# An antibody Fv against an ArsR family regulator, swap by swap

The starting design is an antibody Fv whose VH and VL loops rest against a mostly helical patch of an ArsR family transcriptional regulator from Pseudomonadota.

Target sequence: MTYSESVAADRRLLILRALRESHEYTAAARLLRVFLGSFGRPVSADLVESELAWLAEQGLVTIRAGGETIATLTPRGADAANGLTRVPGVRRPEPGE

Starting design: VH: QVQLQESGPGLVKPSETLSLTCTVSGFMKYFDQFHWVRQAPGKGLEWLGVILLTGVTNYNTPFTSRLTISVDTSKNQFSLKLSSVTAADTAVYYCARSYILAIDHWGQGTLVTVSS VL: EIVLTQSPDFQSVTPKEKVTITCRASQSLDGIIHWYQQKPDQSPKLLIKHTTELQSGIPSRFSGSGSGTDFTLTINSLEAEDAATYYCQQAGKFPLTFGQGTKLEIK

Predicted complex (target, then binder):
């Protein structure tokens, strides 16, 4: 796994866990971008949109488009966030995470 | 449920280092964010800084030269050191935890008085 | 640094009235404002996160709104137990900052 792939995998886990702690497992893309920045992972709005689209393709979130992208965690996405299933391209949480 | 408790000396002499420890009940989780916030008597809340379990920190601008926040996961503790204190550093110091940037758990606070 | 200015600094209020507290940011935020309640000699308590989301266990008479630079906490029928100091906090950009506080007292 390259450094770039490792960074993306970590970012995706962080997104899934942020959604798990969100009201009704749902958050706007701009909130997720701010959350990522708070973990030392500043990214463009375009990159967050791209990551959400990728997560949706994997069945880990659903997205609702409109004036603003809204993501909702799926049951499979929750399993990935908890380390209960392995998804290539998403980092596995370590014990105690 | 996460619980946090501050500990350390309540009295510190000017020019010395203020040192506090926060003990976190249970297991510190990888995505937890741990903060120090203070409140001078009769004043508002002042954010001091945050640490992640990776050791990454962010400090409030006036404190970057004097403040060190550290974490010891083997003891479920994180700590604050504030060097070269003055009477202006007299405050109640809170340790706190956030998830997704909302501070949802606060310690009870500990008063630290800087006085000769 | 983002400065948050609350209004009013102090308000004496009668039970059952609607109370509105404002928080103005020195620059536009992406809707990332949290609200805290602090009673005398107690730690702050999270009321509203992410501008509008009621924290678990908080009465529904509390609500939050706003965007850009202007944000509002509303108490829709004040109760005596709501006498406290209220703080807004932005989490959109480091360093995190708090408003100066709004104290509510019972008339």
């Amino acid at each position: 796994m390259t450094y770039s792939e490792s960074v993306a995998a970590d970012r995706r886990l962080l997104i899934l866990r942020a959604l798990r702690e969100s009201h009704e497992y749902t958050a706007a893309a701009r909130l997720l971008r701010v959350f990522l920045g708070s973990f030392g992972r500043p990214v463009s709005a375009d990159l967050v949109e791209s990551e959400l689209a990728w997560l949706a393709e994997q069945g880990l979130v659903t997205i609702r488009a409109g004036g603003e992208t809204i993501a909702t965690l799926t049951p499979r996405g929750a399993d990935a966030a908890n380390g209960l299933t392995r998804v290539p391209g998403v980092r596995r949480p370590e014990p105690g995470e | 449920q996460v619980q946090l408790q501050e500990s350390g000396p309540g009295l510190v002499k000017p020019s010395e280092t203020l040192s506090l420890t926060c003990t976190v009940s249970g297991f510190m989780k990888y995505f937890d964010q741990f903060h120090w916030v203070r409140q001078a008597p009769g004043k508002g809340l002042e954010w001091l800084g945050v640490i992640l379990l990776t050791g990454v920190t962010n400090y409030n601008t006036p404190f970057t030269s004097r403040l060190t926040i550290s974490v010891d996961t083997s003891k479920n503790q994180f700590s604050l050191k504030l060097s070269s204190v003055t009477a202006a550093d007299t405050a109640v110091y809170y340790c706190a935890r956030s998830y997704i940037l909302a501070i949802d758990h606060w310690g009870q606070g500990t008063l630290v008085t800087v006085s000769s | 640094e983002i400065v948050l200015t609350q209004s009013p600094d102090f308000q004496s209020v009668t039970p059952k009235e609607k109370v509105t507290i404002t928080c103005r940011a020195s620059q536009s935020l992406d809707g990332i404002i949290h609200w805290y309640q602090q009673k005398p000699d107690q730690s702050p308590k999270l009321l509203i996160k992410h501008t509008t989301e009621l924290q678990s266990g908080i009465p529904s008479r509390f609500s939050g709104s706003g965007s850009g630079t202007d944000f509002t906490l509303t108490i829709n029928s004040l109760e005596a137990e709501d006498a406290a100091t209220y703080y807004c906090q932005q989490a959109g950009k480091f360093p995190l900052t708090f408003g100066q506080g709004t104290k509510l007292e019972i008339k």

Every structure and binding effect here is computed, and none is measured. Numbering runs sequentially along each chain, and binder residues are marked VH or VL.

VH Phe31, Gln33 and Leu52 gather around target Phe39, and VH Gln33 also hydrogen-bonds to target Ser38. VH Tyr30 meets target Glu97, while VH Tyr99, Ile100 and Leu101 lie against target Glu21, Phe35 and Ser38, respectively. VL covers target Arg30, Leu31, Val34 and Ser38.

## VH CDR1 and the VL framework

Q: Can you tell me what VH Phe31→Leu + VL Lys49→Tyr does to affinity for the target?

A: It lowers predicted affinity. VH Phe31 lies against target Arg17 and Phe39, while framework residue VL Lys49 has no consistent contact. The variant cannot be placed reliably, and neither swap can be blamed alone.

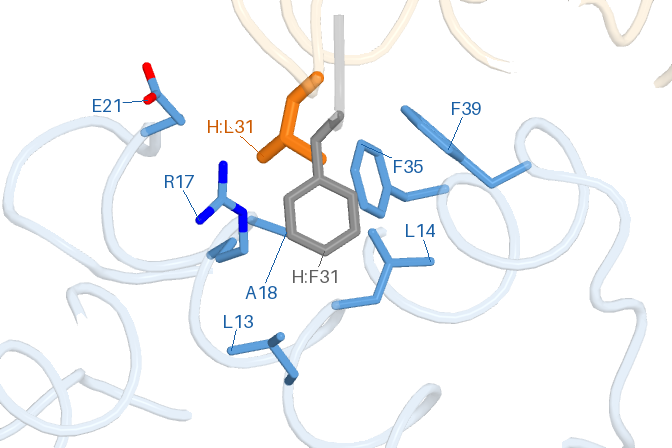
VH Phe31→Leu near target Arg17 and Phe39, with the old side chain gray, the new one orange and target residues blue. In every panel, a dashed line is a polar contact in that particular model; some don't hold up in repeat predictions, and the text doesn't count them.

Q: What does VH Lys29→Ser + VH Phe31→Leu do to the binder's affinity?

A: Computed affinity falls. VH Lys29 has no lasting contact to lose, and again there is no trustworthy pose. Both rounds share the leucine, but neither tests it alone.

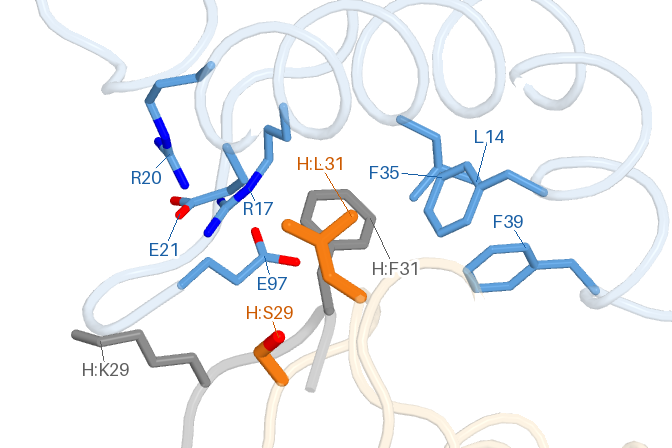
VH Lys29→Ser + VH Phe31→Leu with target Arg17, Glu21 and Phe39.

## The loops along target Arg30 to Phe39

Q: Is VH Leu101→Tyr + VL Gly92→Leu likely to hurt the interaction?

A: Yes, it is predicted to hurt badly. VH Leu101 sits against target Ser38, and VL Gly92 grazes target Val34. Both swaps add bulk, so crowding is plausible, though no dependable pose confirms it.

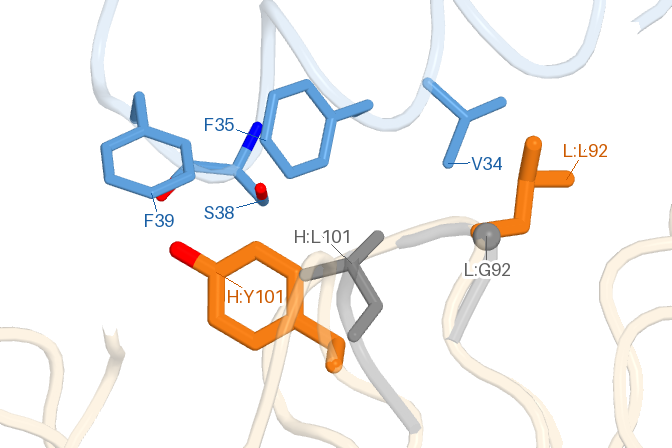
VH Leu101→Tyr + VL Gly92→Leu laid onto the earlier pose, beside target Val34 and Ser38.

Q: Can you say what VL Ile32→Lys does to affinity?

A: It sharply lowers predicted affinity. The isoleucine makes a hydrophobic contact with target Val34. The variant's placement is uncertain, but burying a charge against that nonpolar side chain would probably be costly.

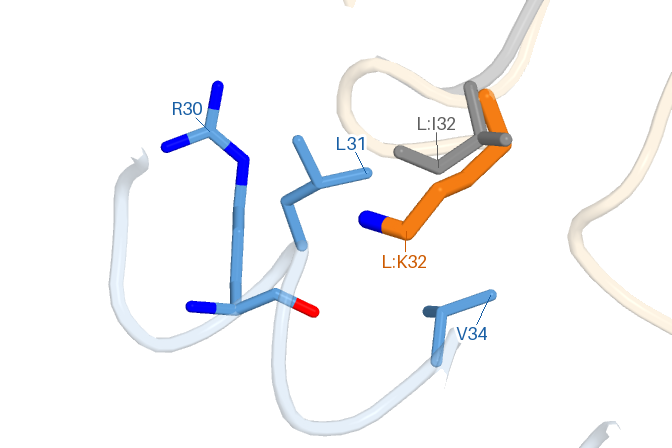
VL Ile32→Lys laid onto the earlier pose, beside target Arg30, Leu31 and Val34.

Q: What does VH Leu52→Ile + VL Asp30→Ser do to affinity?

A: Nothing meaningful; modelled affinity holds about steady. VH Ile52 still meets target Phe39. VL Ser30 stays against target Arg30 without the earlier backbone hydrogen bond, and VL Ile32 leaves target Val34. The start remains the best design so far.

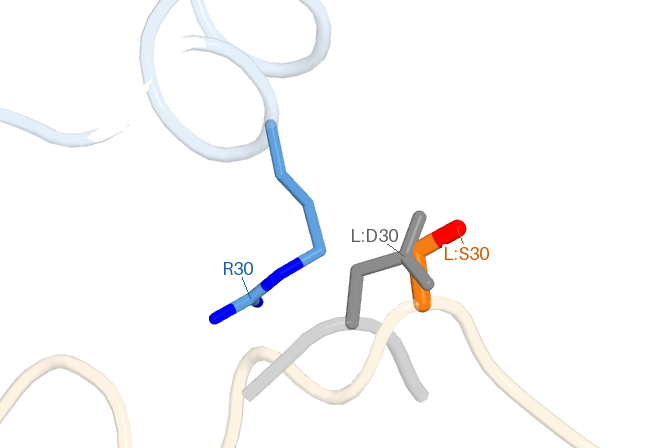
VL Asp30→Ser beside target Arg30.

## VH CDR1 and CDR2

Q: Could you let me know whether VH Phe31→Leu + VH Val56→Tyr is likely to hurt binding?

A: No, it is predicted to help greatly, and this becomes the best design so far. VH Leu31 keeps target Arg17 and Phe39 and adds Glu21 and Phe35. VH Tyr56 reaches target Gly40, where valine had no stable contact, while VH Leu101 leaves target Ser38. The leucine's earlier pairings fare worse, which hints that tyrosine's reach matters, but no round isolates either swap.

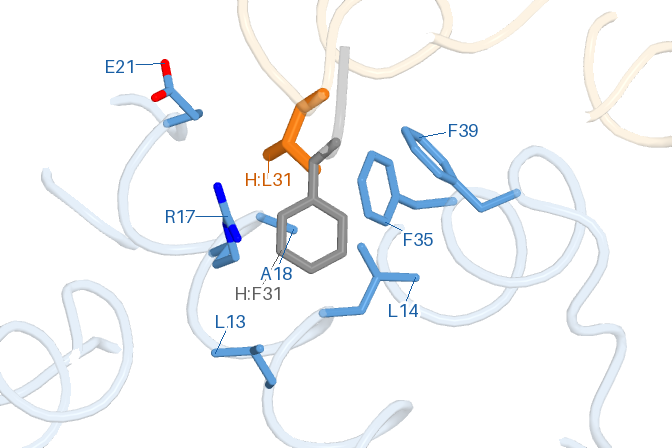
VH Phe31→Leu among target Arg17, Glu21, Phe35 and Phe39.

Q: Can you tell me what VH Tyr30→Asn does to affinity?

A: It lowers computed affinity a great deal. The ring now rests on target Arg17 and Glu97. Asparagine keeps Glu97 and hydrogen-bonds to the target's Gly96 backbone, but gives up Arg17. VH Leu101 and VL Ile32 also lose hydrophobic contacts, so the new bond apparently cannot repay the lost packing.

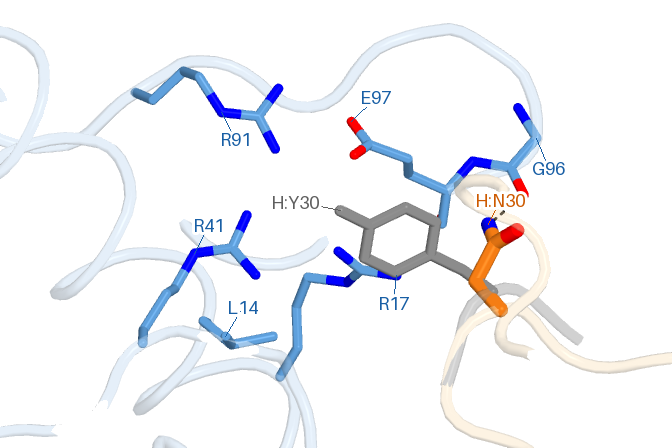
VH Tyr30→Asn with target Arg17, Gly96 and Glu97.

## VL beside target Arg30 and Val34

Q: What does VL Gly31→Gln do to affinity?

A: Predicted affinity drops. Glycine only brushes target Arg30, whereas glutamine settles against it, so added contact is no guarantee of a gain. The loop may need glycine's backbone freedom.

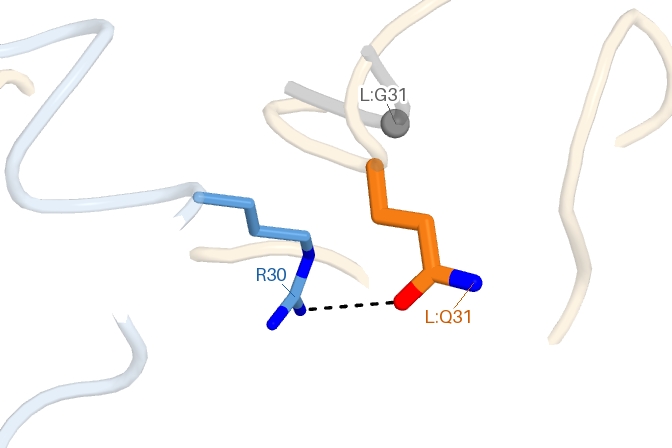
VL Gly31→Gln beside target Arg30.

Q: Is VL Ala91→Val likely to hurt the interaction?

A: No, it is expected to help, and valine joins the best design so far. Both residues merely skim target Val34, so the contacts do not explain the gain.

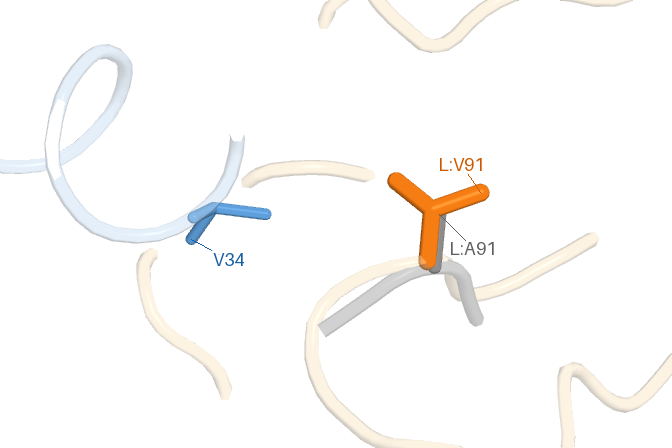
VL Ala91→Val beside target Val34.

## The CDR1 loops

Q: Can you say what VH Gln33→Val does to affinity?

A: It lowers modelled affinity steeply. Glutamine hydrogen-bonds to target Ser38, which valine's side chain cannot do. The binder adopts a different pose, with the valine against target Leu31, suggesting that glutamine helps set the orientation.

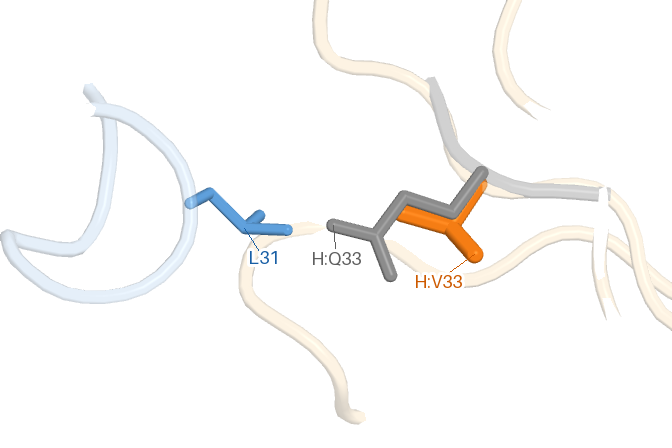
VH Gln33→Val near target Leu31, with the old binder laid onto the new pose.

Q: What does VH Leu31→Val do to the binder's affinity?

A: It lowers predicted affinity. The shorter side chain keeps target Arg17 and Glu21 but trades Phe39 for Phe35. Neighbors gain contacts, including a salt bridge from VH Lys29 to target Glu21, yet VH Ile100 leaves that glutamate and VH Leu101 leaves target Val34 and Phe35. The lost packing seems to count for more.

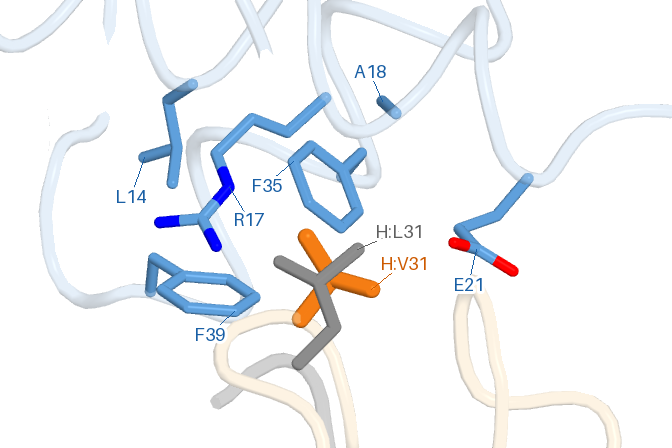
VH Leu31→Val among target Arg17, Glu21, Phe35 and Phe39.

Q: Would VH Lys29→Ser + VL Gly31→Leu be likely to hurt binding?

A: Yes, predicted binding weakens. VH position 29 still has no regular partner, and VL position 31 still just grazes target Arg30. VH Gln33 gains a hydrogen bond to the target's Ser38 backbone, but VH Leu31 and Tyr56 both lose target Phe39, which may explain the decline. Either swap could be responsible.

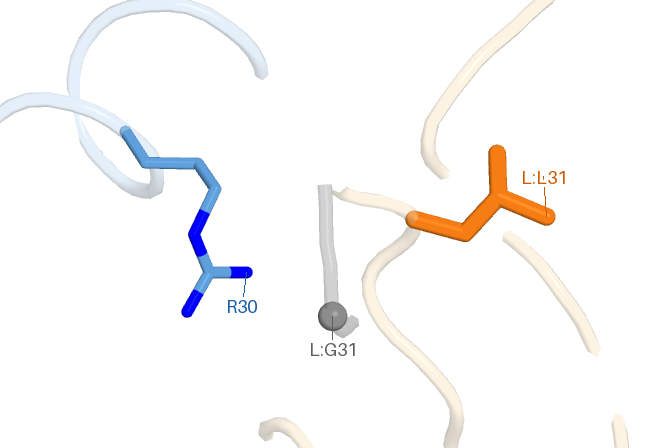
VL Gly31→Leu beside target Arg30.

## The CDR3 loops and their neighbors

Q: Can you tell me what VL Gly92→Asn + VL Phe94→Tyr does to affinity?

A: It raises computed affinity, and both swaps enter the best design so far. VL Tyr94 keeps the ring's contact with target Ser38 and adds a hydrogen bond to its backbone, presumably through the new hydroxyl. VL Asn92, like glycine, hardly reaches target Val34. The bond is a plausible cause, but this round cannot separate the swaps.

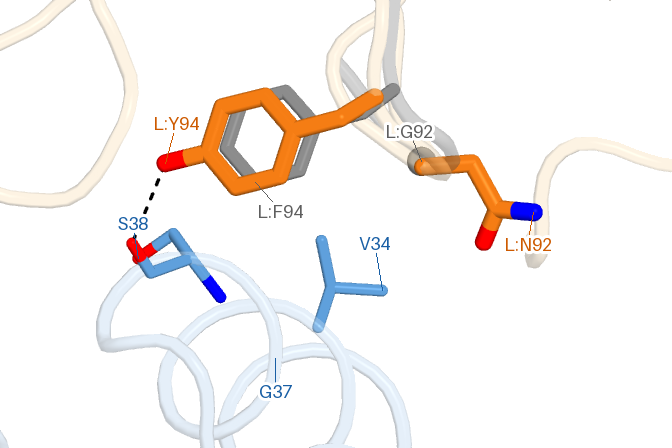
VL Gly92→Asn + VL Phe94→Tyr with target Val34, Gly37 and Ser38.

Q: What does VH Ile100→Arg + VL Asp30→Pro do to affinity?

A: Predicted affinity plunges. VH Ile100 nestles against target Ala18, Glu21 and Phe35; arginine instead meets target Ser22 and hydrogen-bonds to the Glu21 backbone. VL Pro30 keeps the backbone hydrogen bond to target Arg30 but forfeits aspartate's salt bridge with target Arg33. VL His50 also leaves target Leu31. Lost hydrophobic packing and lost charge pairing may both contribute.

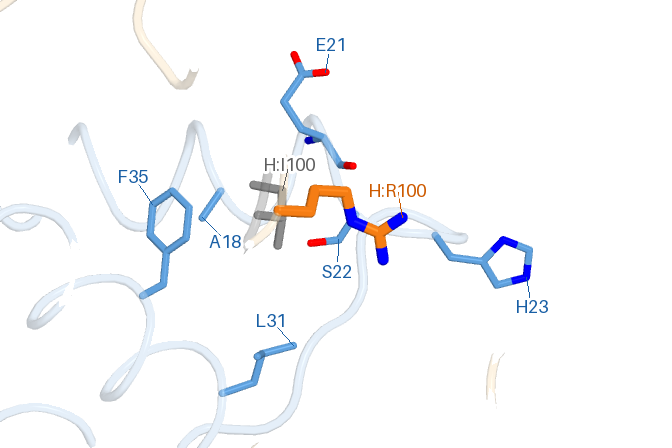
VH Ile100→Arg with target Ala18, Glu21, Ser22 and Phe35.

Q: Could you let me know whether VH Leu52→Phe is likely to hurt the interaction?

A: Yes, it is predicted to hurt severely. Phenylalanine keeps leucine's contact with target Phe39 and adds Ser38, and VH Gln33 also reaches Phe39. However, VH Tyr56 loses target Phe39 and Gly40, suggesting that the larger ring crowds out its neighbor.

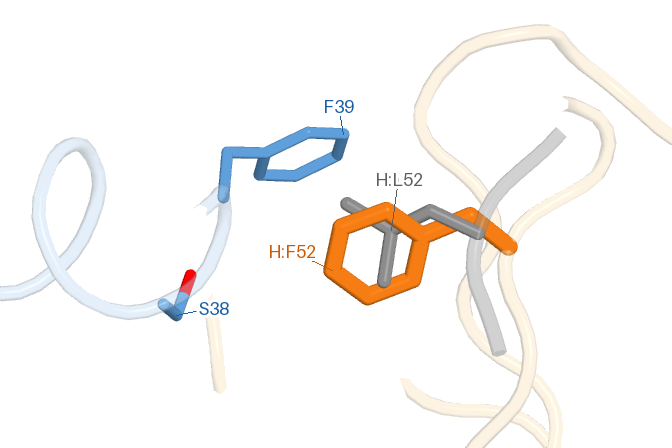
VH Leu52→Phe beside target Ser38 and Phe39.

## The whole interface

The best design overall carries VH Phe31→Leu + VH Val56→Tyr + VL Ala91→Val + VL Gly92→Asn + VL Phe94→Tyr. It is predicted to bind far better than the start, and its interface is modelled with confidence.

Final design: VH: QVQLQESGPGLVKPSETLSLTCTVSGFMKYLDQFHWVRQAPGKGLEWLGVILLTGYTNYNTPFTSRLTISVDTSKNQFSLKLSSVTAADTAVYYCARSYILAIDHWGQGTLVTVSS VL: EIVLTQSPDFQSVTPKEKVTITCRASQSLDGIIHWYQQKPDQSPKLLIKHTTELQSGIPSRFSGSGSGTDFTLTINSLEAEDAATYYCQQVNKYPLTFGQGTKLEIK

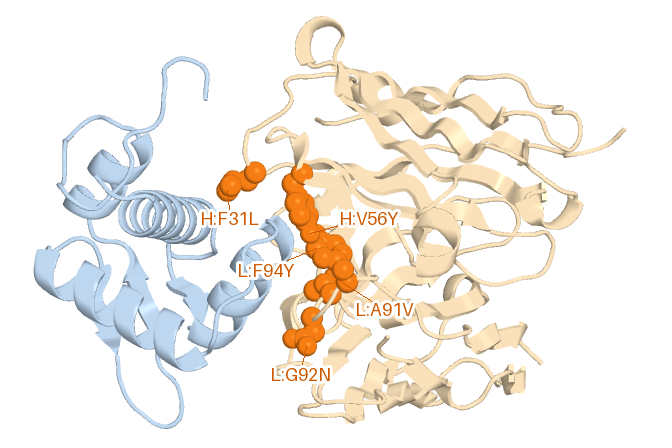
The final complex, with the target pale blue, the binder pale orange and side chains that differ from the start as orange spheres.

The predictions favor well-fitted nonpolar cover for target Leu31, Val34, Phe35 and Phe39, supplied by VH Leu31, Leu52, Ile100 and Leu101 and VL Ile32. Size matters: leucine beats valine at VH 31 and phenylalanine at VH 52, where isoleucine appears tolerable. Around this core they favor rings, with VH Tyr30 on target Arg17 and Glu97, and VH Tyr56 on target Phe39 and Gly40. Valine beats alanine at VL 91 for no visible reason.

The favored polar partners for target Ser38 are VH Gln33 and VL Tyr94, the latter tested only alongside VL Asn92. VL Asp30 pairs with target Arg33, although serine there is tolerated in one double swap.

The predictions argue against lysine at VL 32, against large replacements for VL Gly31 and, from paired swaps only, against arginine at VH 100 or tyrosine at VH 101. Above all, they favor hydrogen bonds that add to existing packing over those that come at its expense.